Minibinder variants against Chloroflexota adenosylmethionine decarboxylase

The target was adenosylmethionine decarboxylase from Chloroflexota, possibly a single domain of it.

Target sequence: MLHVMLDLYGCNAELLADEALLRQVLNEYPTRIGMVKVSPVELRDIKTSNPLDDGFSGFVIIATSHISLHAWPPYGMVNIDIFSCEDFDAQETIIYAQTMFQTDDVEIHAVERALRSPRMSTKLAMQR

Starting binder sequence: RNIQSAEILLAMIRAARELAESGDPRRRANGRRLLRQALDKTREFRASGVPIDEFLEEFAREASEIDPEIGREFEEEAREAR

Predicted starting complex, target first:
Amino acid sequence: MLHVMLDLYGCNAELLADEALLRQVLNEYPTRIGMVKVSPVELRDIKTSNPLDDGFSGFVIIATSHISLHAWPPYGMVNIDIFSCEDFDAQETIIYAQTMFQTDDVEIHAVERALRSPRMSTKLAMQR
Amino acid sequence: RNIQSAEILLAMIRAARELAESGDPRRRANGRRLLRQALDKTREFRASGVPIDEFLEEFAREASEIDPEIGREFEEEAREAR
């Protein structure tokens, strides 16, 4: 099961403060990467005692796990997590995020998880 | 059917190429940084037993078009896997 994490930098603060855009991203991301959304989007406007920590946190449940995001307008940063036991479009995962948040400054992390799962053990053995 | 872990690594390399072909020095620097991330992740996956070895020659070819030094490091990974 692949867990992909994207950290986007250099984003426009007004873009990251646009709740409608963030909701659109969570609604569309599943279909863009070949996944099926199974819940309404959850998105929260987060206000703290320090305005530099203001932002949005949200997620959507997909048939096989989730997609989440955290937007930090004062820092121009977005953190995106995609976790699934089904395959998803790797190229669209990167391209869609760069397009919607209008940045080319991307840090990408990936971890192969649940390697002892019967699904993963069978898949890995079949690829030999 | 391709392994998903190899597909994300190739997607990172291809995104790095698009950036590296830019006339903008900031975008080119981002592209080289992303290419280094792809190499580091390739090494981590190999060390963890993720079966990506059959893709390493493709990674090396794509990376060499972007950065010859990083391309040679991918070629070393491919050579070690043979």

All structures and outcomes described here were predicted by computation, and none was measured in an experiment.

1. Q4→D, in the binder's first helix, lowered predicted affinity relative to the start. The glutamine had rested against target L2 and D87 and hydrogen-bonded to the backbone of target F88. The mutant could not be placed reliably, but a shorter, negative side chain would plausibly lose that bond and repel D87.

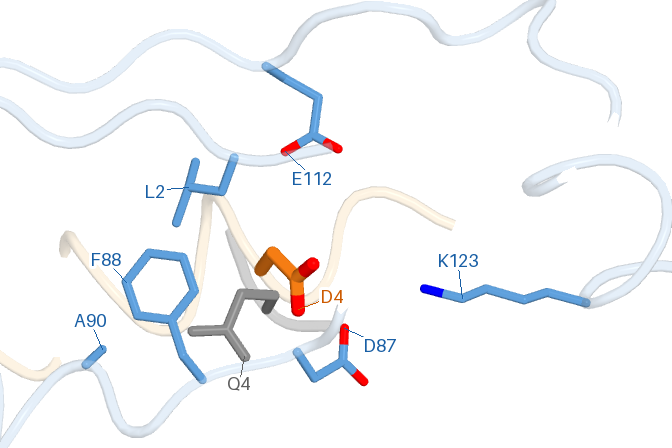
Q4→D is shown near target L2, D87 and F88, with the old side chain gray, the new one orange and target residues blue. These views use one predicted model apiece and draw its polar contacts as dashes; the text goes by what most predictions agree on, which may be fewer bonds.

2. I8→L, also in the first helix, raised predicted affinity, and this design became the running best. Both side chains sat against the hydrophobic patch of target L2, V4 and A90. With the partners unchanged, the gain may have come from leucine's different branching or its greater preference for helices.

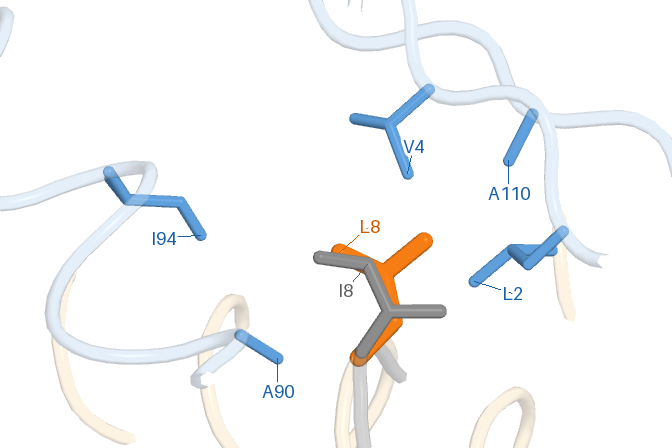
I8→L is shown with target L2, V4 and A90.

3. M12→F, added to the design carrying L8, was disfavored by the calculation. Methionine had reached from the first helix to I108 on a target strand. The phenylalanine design had no dependable binding geometry, which left the cause unclear.

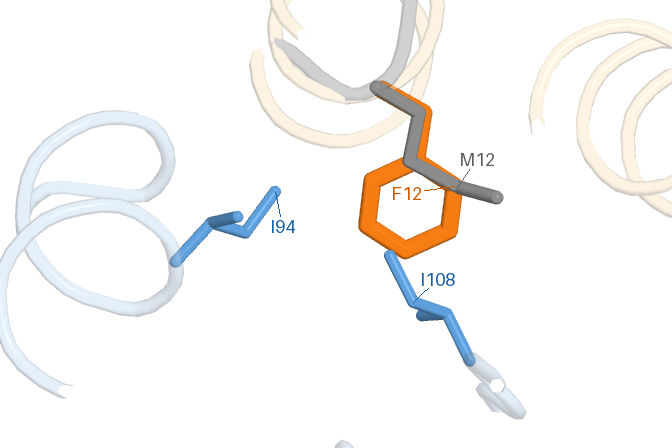
M12→F is shown with target I94 and I108.

4. M12→Q underperformed the running best in silico. Glutamine still touched target I108, but binder R27 lost its packing against target D104, and binder Q37 its hydrogen bond to the target V106 backbone. A polar amide was probably a poorer partner for isoleucine than methionine had been.

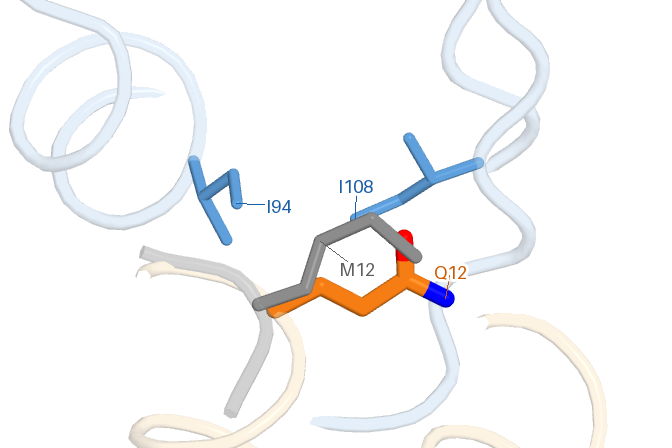
M12→Q is shown with target I94 and I108.

5. With M12→Y, predicted affinity fell sharply. No trustworthy arrangement emerged to show what replaced methionine's contact with target I108. The cost of burying a hydroxyl against a nonpolar surface was one possible explanation.

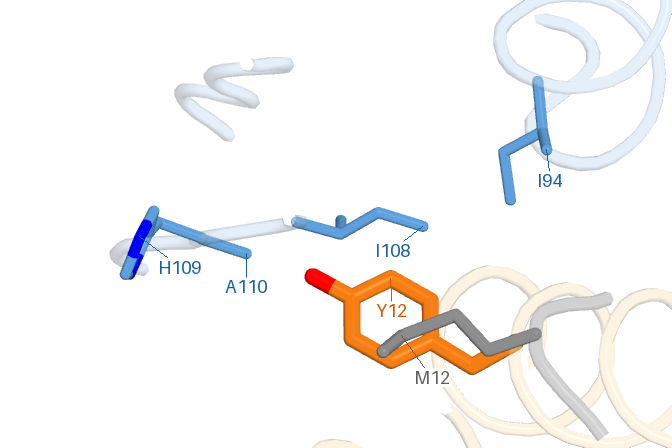
M12→Y is shown with target I94, I108, H109 and A110.

6. A11→Y, in the first helix, made the modelled interface deteriorate. Alanine had fitted against A90 and Q91 on a target helix. Tyrosine reached target Q91, I94 and I95 and hydrogen-bonded to Q98, but left A90, while binder L8 lost target L2 and V4. The ring seemed to gain its contacts by displacing neighboring packing.

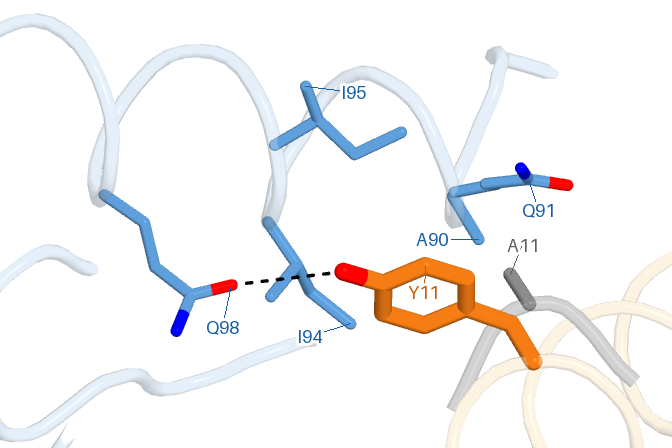
A11→Y is shown with target A90, Q91, I94, I95 and Q98.

7. Q4→R decreased predicted affinity. Arginine formed a salt bridge with target D87 and hydrogen bonds to the backbones of target S84 and E86. However, it gave up glutamine's bond to the F88 backbone and brought positive charge near target K123, which may have outweighed those gains.

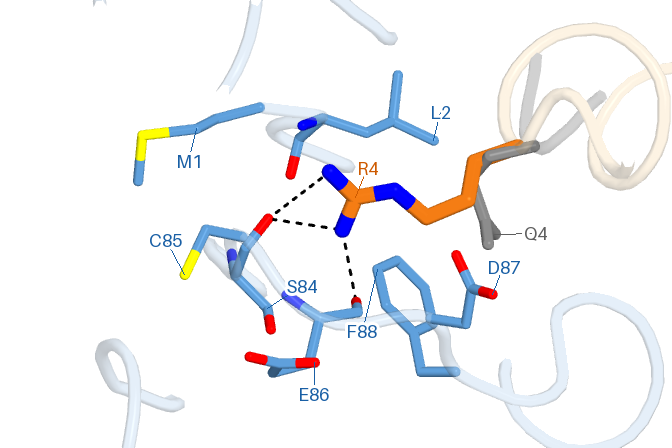
Q4→R is shown with target L2, S84, E86, D87 and F88.

8. A11→V underperformed in silico. Valine kept target Q91 but not A90, and binder L8 again came away from target L2 and V4. Even this modest enlargement appeared to disturb the close approach that alanine allowed.

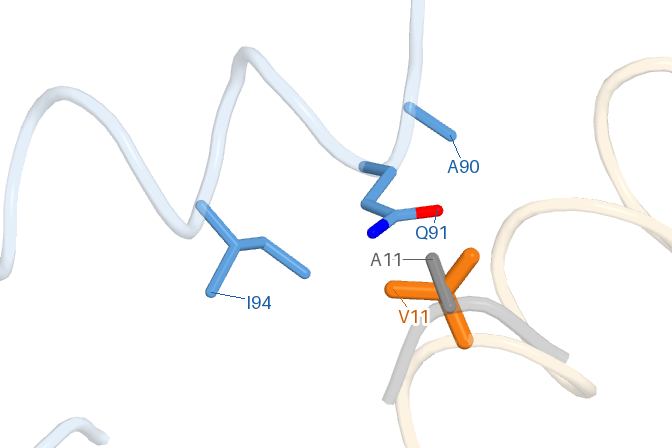
A11→V is shown with target A90, Q91 and I94.

9. Q37→R, in the binder's second helix, caused a large fall in predicted affinity. Glutamine had lain against target E107 and hydrogen-bonded to the backbones of V106 and I108. The mutant's placement was uncertain. An amide can both donate and accept hydrogen bonds, so it probably matched this strand better than arginine, whose side chain only donates.

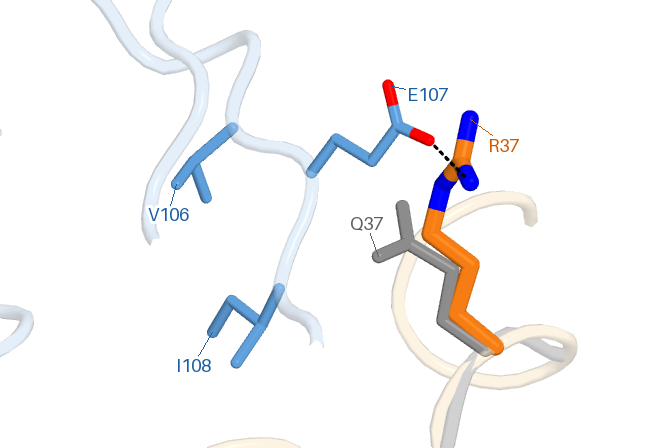
Q37→R is shown with target V106, E107 and I108.

10. M12→W left predicted affinity essentially unchanged, and the running best kept methionine. Tryptophan retained target I108 and added H109, while binder N30 lost target D105, and binder Q37 lost its V106 bond and E107 packing. These changes may have cancelled out, and they suggested that size alone did not explain the earlier results at this position.

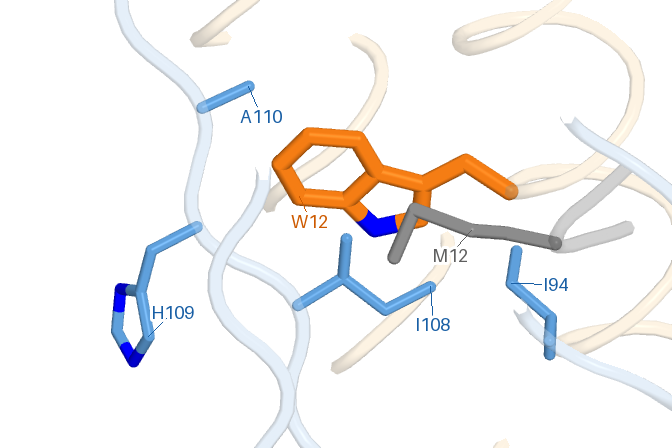
M12→W is shown with target I94, I108, H109 and A110.

11. Q4→F was disfavored by the calculation. The ring lay against target L2, D87, F88 and A90, but could not reproduce glutamine's hydrogen bond to the F88 backbone. Binder L8 also lost target V4. The extra nonpolar contact apparently did not repay these losses.

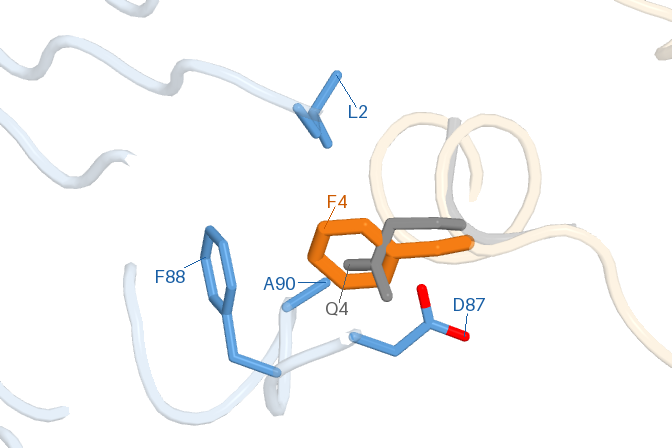
Q4→F is shown with target L2, D87, F88 and A90.

12. With A11→L, the modelled interface deteriorated severely, and no reliable bound structure was obtained. As with tyrosine and valine, the likely difficulty was too little room where alanine had met target A90 and Q91.

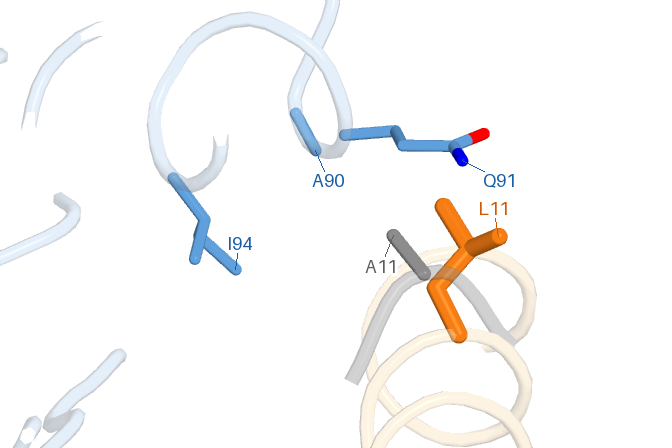
A11→L is shown with target A90, Q91 and I94.

13. I3→N, in the loop before the binder's first helix, increased predicted affinity and joined L8 in the running best. Neither residue made a persistent contact with the target in this comparison, so contacts did not explain the gain. Asparagine may have suited an exposed position at the start of a helix.

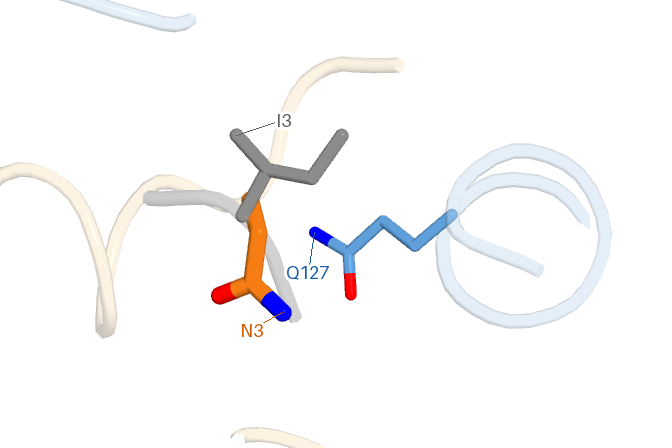
I3→N is shown with target Q127.

14. Q4→R, now made on the design carrying N3, lowered predicted affinity steeply. Arginine again paired with target D87, and it bonded to the backbones of target S84, C85 and E86. As before, it lacked glutamine's F88 backbone bond and lay close to target K123, either of which could have contributed.

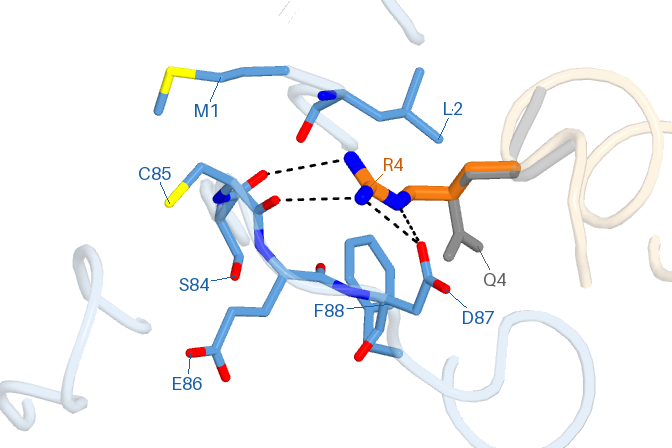
Q4→R is shown with target S84, C85, E86, D87 and F88.

15. K41→Q, in the second helix, improved the modelled interface greatly and was carried forward with N3 and L8. In the previous running best, lysine had only leaned on target H109. Glutamine instead sat against target A110 and hydrogen-bonded to its backbone, while binder F45 gained contact with target L2. A neutral amide one turn from binder Q37 may have seated the helix more closely along the strand.

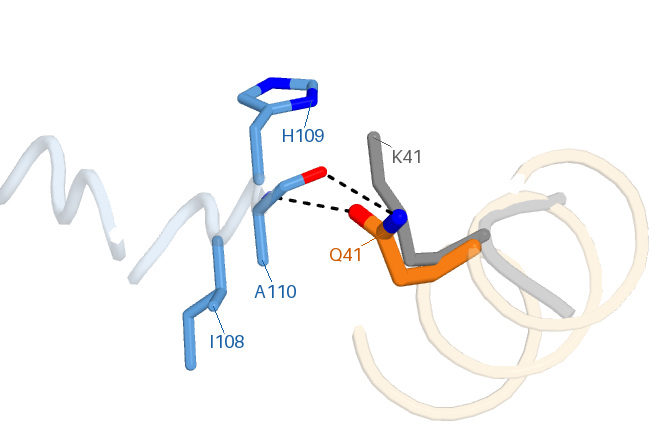
K41→Q is shown with target I108, H109 and A110.

16. F45→Y, further along the second helix, underperformed the new running best in silico. Phenylalanine had nestled against target L2, A110 and V111, whereas tyrosine only grazed these and E112. Binder N2 also lost its hydrogen bond and packing with target D87. The added hydroxyl probably fitted this nonpolar patch poorly.

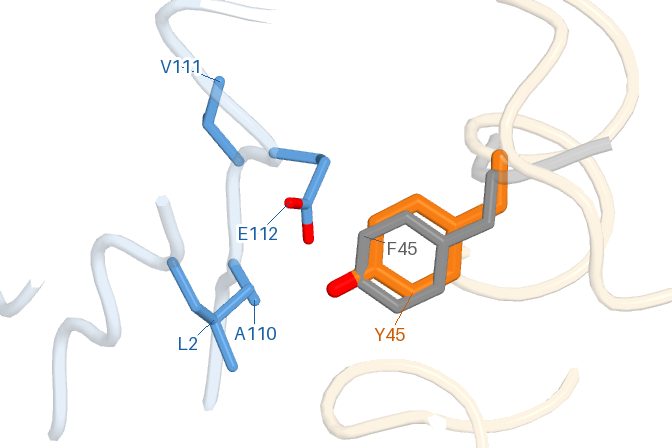
F45→Y is shown with target L2, A110, V111 and E112.

17. F45→L made predicted affinity fall. Leucine no longer reached target L2 and made only marginal contact with A110, V111 and E112, while the packing of binder Q41 shifted from target A110 to H109. The smaller side chain seemed unable to fill the ring's place.

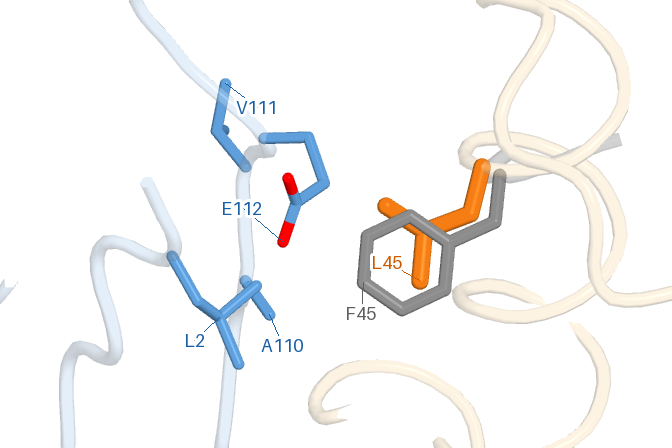
F45→L is shown with target L2, A110, V111 and E112.

18. A11→K was strongly disfavored by the calculation. Lysine kept target Q91 but traded A90 for I95. Binder L8 moved from target L2 toward I94, and binder N2 and Q4 lost packing against target D87 and F88, respectively, although binder P51 gained target Q127. The pattern suggested that a long side chain had shifted the first helix.

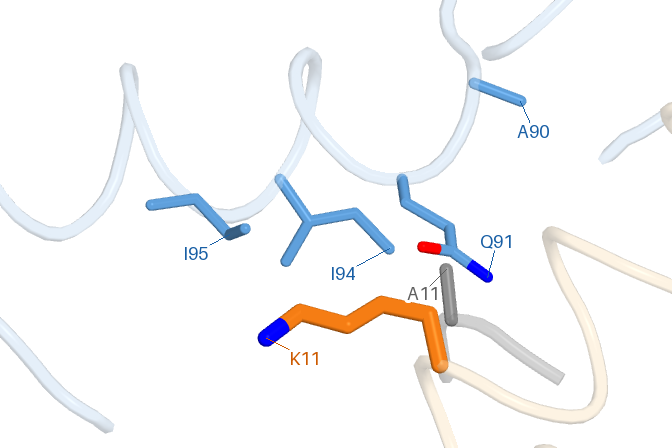
A11→K is shown with target A90, Q91, I94 and I95.

19. With Q37→F, predicted affinity decreased. The ring preserved contact with target E107 but could not bond to the V106 and I108 backbones, and binder N2 lost its hold on target D87. This supported the inference that glutamine's value lay in its hydrogen bonding.

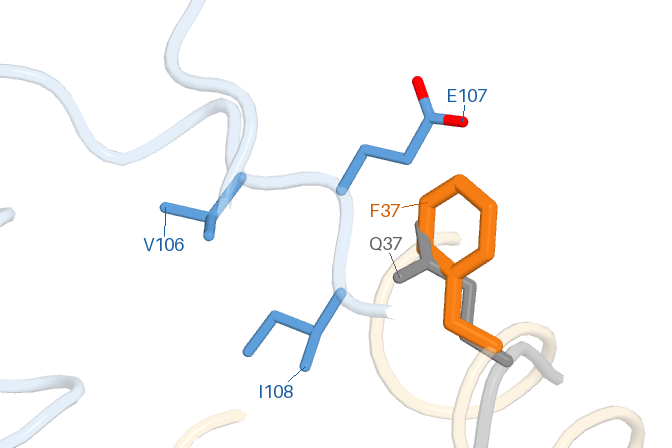
Q37→F is shown with target V106, E107 and I108.

The best overall was design 15, carrying I3→N + I8→L + K41→Q, which far outperformed the start in silico and had a confidently modelled interface.

Final binder sequence: RNNQSAELLLAMIRAARELAESGDPRRRANGRRLLRQALDQTREFRASGVPIDEFLEEFAREASEIDPEIGREFEEEAREAR

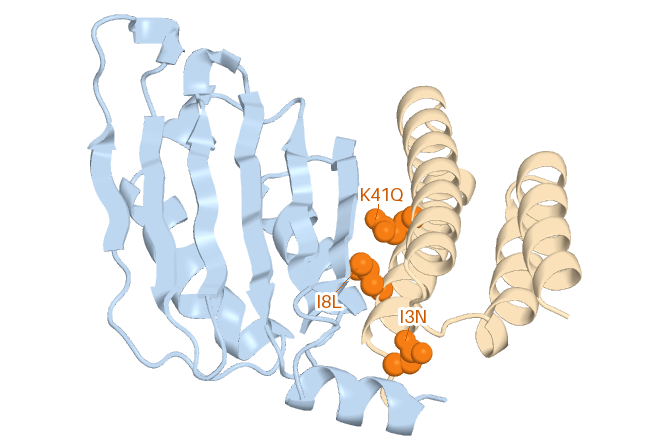
The whole final complex is shown with the target pale blue, the binder pale orange and the side chains from I3→N + I8→L + K41→Q as orange spheres.

Against this target, the predictions favored neutral amides that bonded to its backbone: binder Q4 to target F88, Q37 to V106 and I108, and Q41 to A110. They also favored closely fitted hydrophobic side chains, with binder L8 on target L2, V4 and A90, binder F45 on target L2, A110 and V111, and a small alanine at binder position 11. Methionine at position 12 suited target I108, with tryptophan about equal, and asparagine was preferred to isoleucine at position 3. Binder R27 and R33 formed salt bridges with target D104 and D105, though neither was varied.

The predictions argued against enlarging binder A11, replacing Q4 or Q37 with charged or aromatic residues, putting glutamine, phenylalanine or tyrosine at position 12, and exchanging F45 for tyrosine or leucine. Extra contacts brought no predicted benefit when they came at the expense of the existing backbone hydrogen bonds or hydrophobic packing.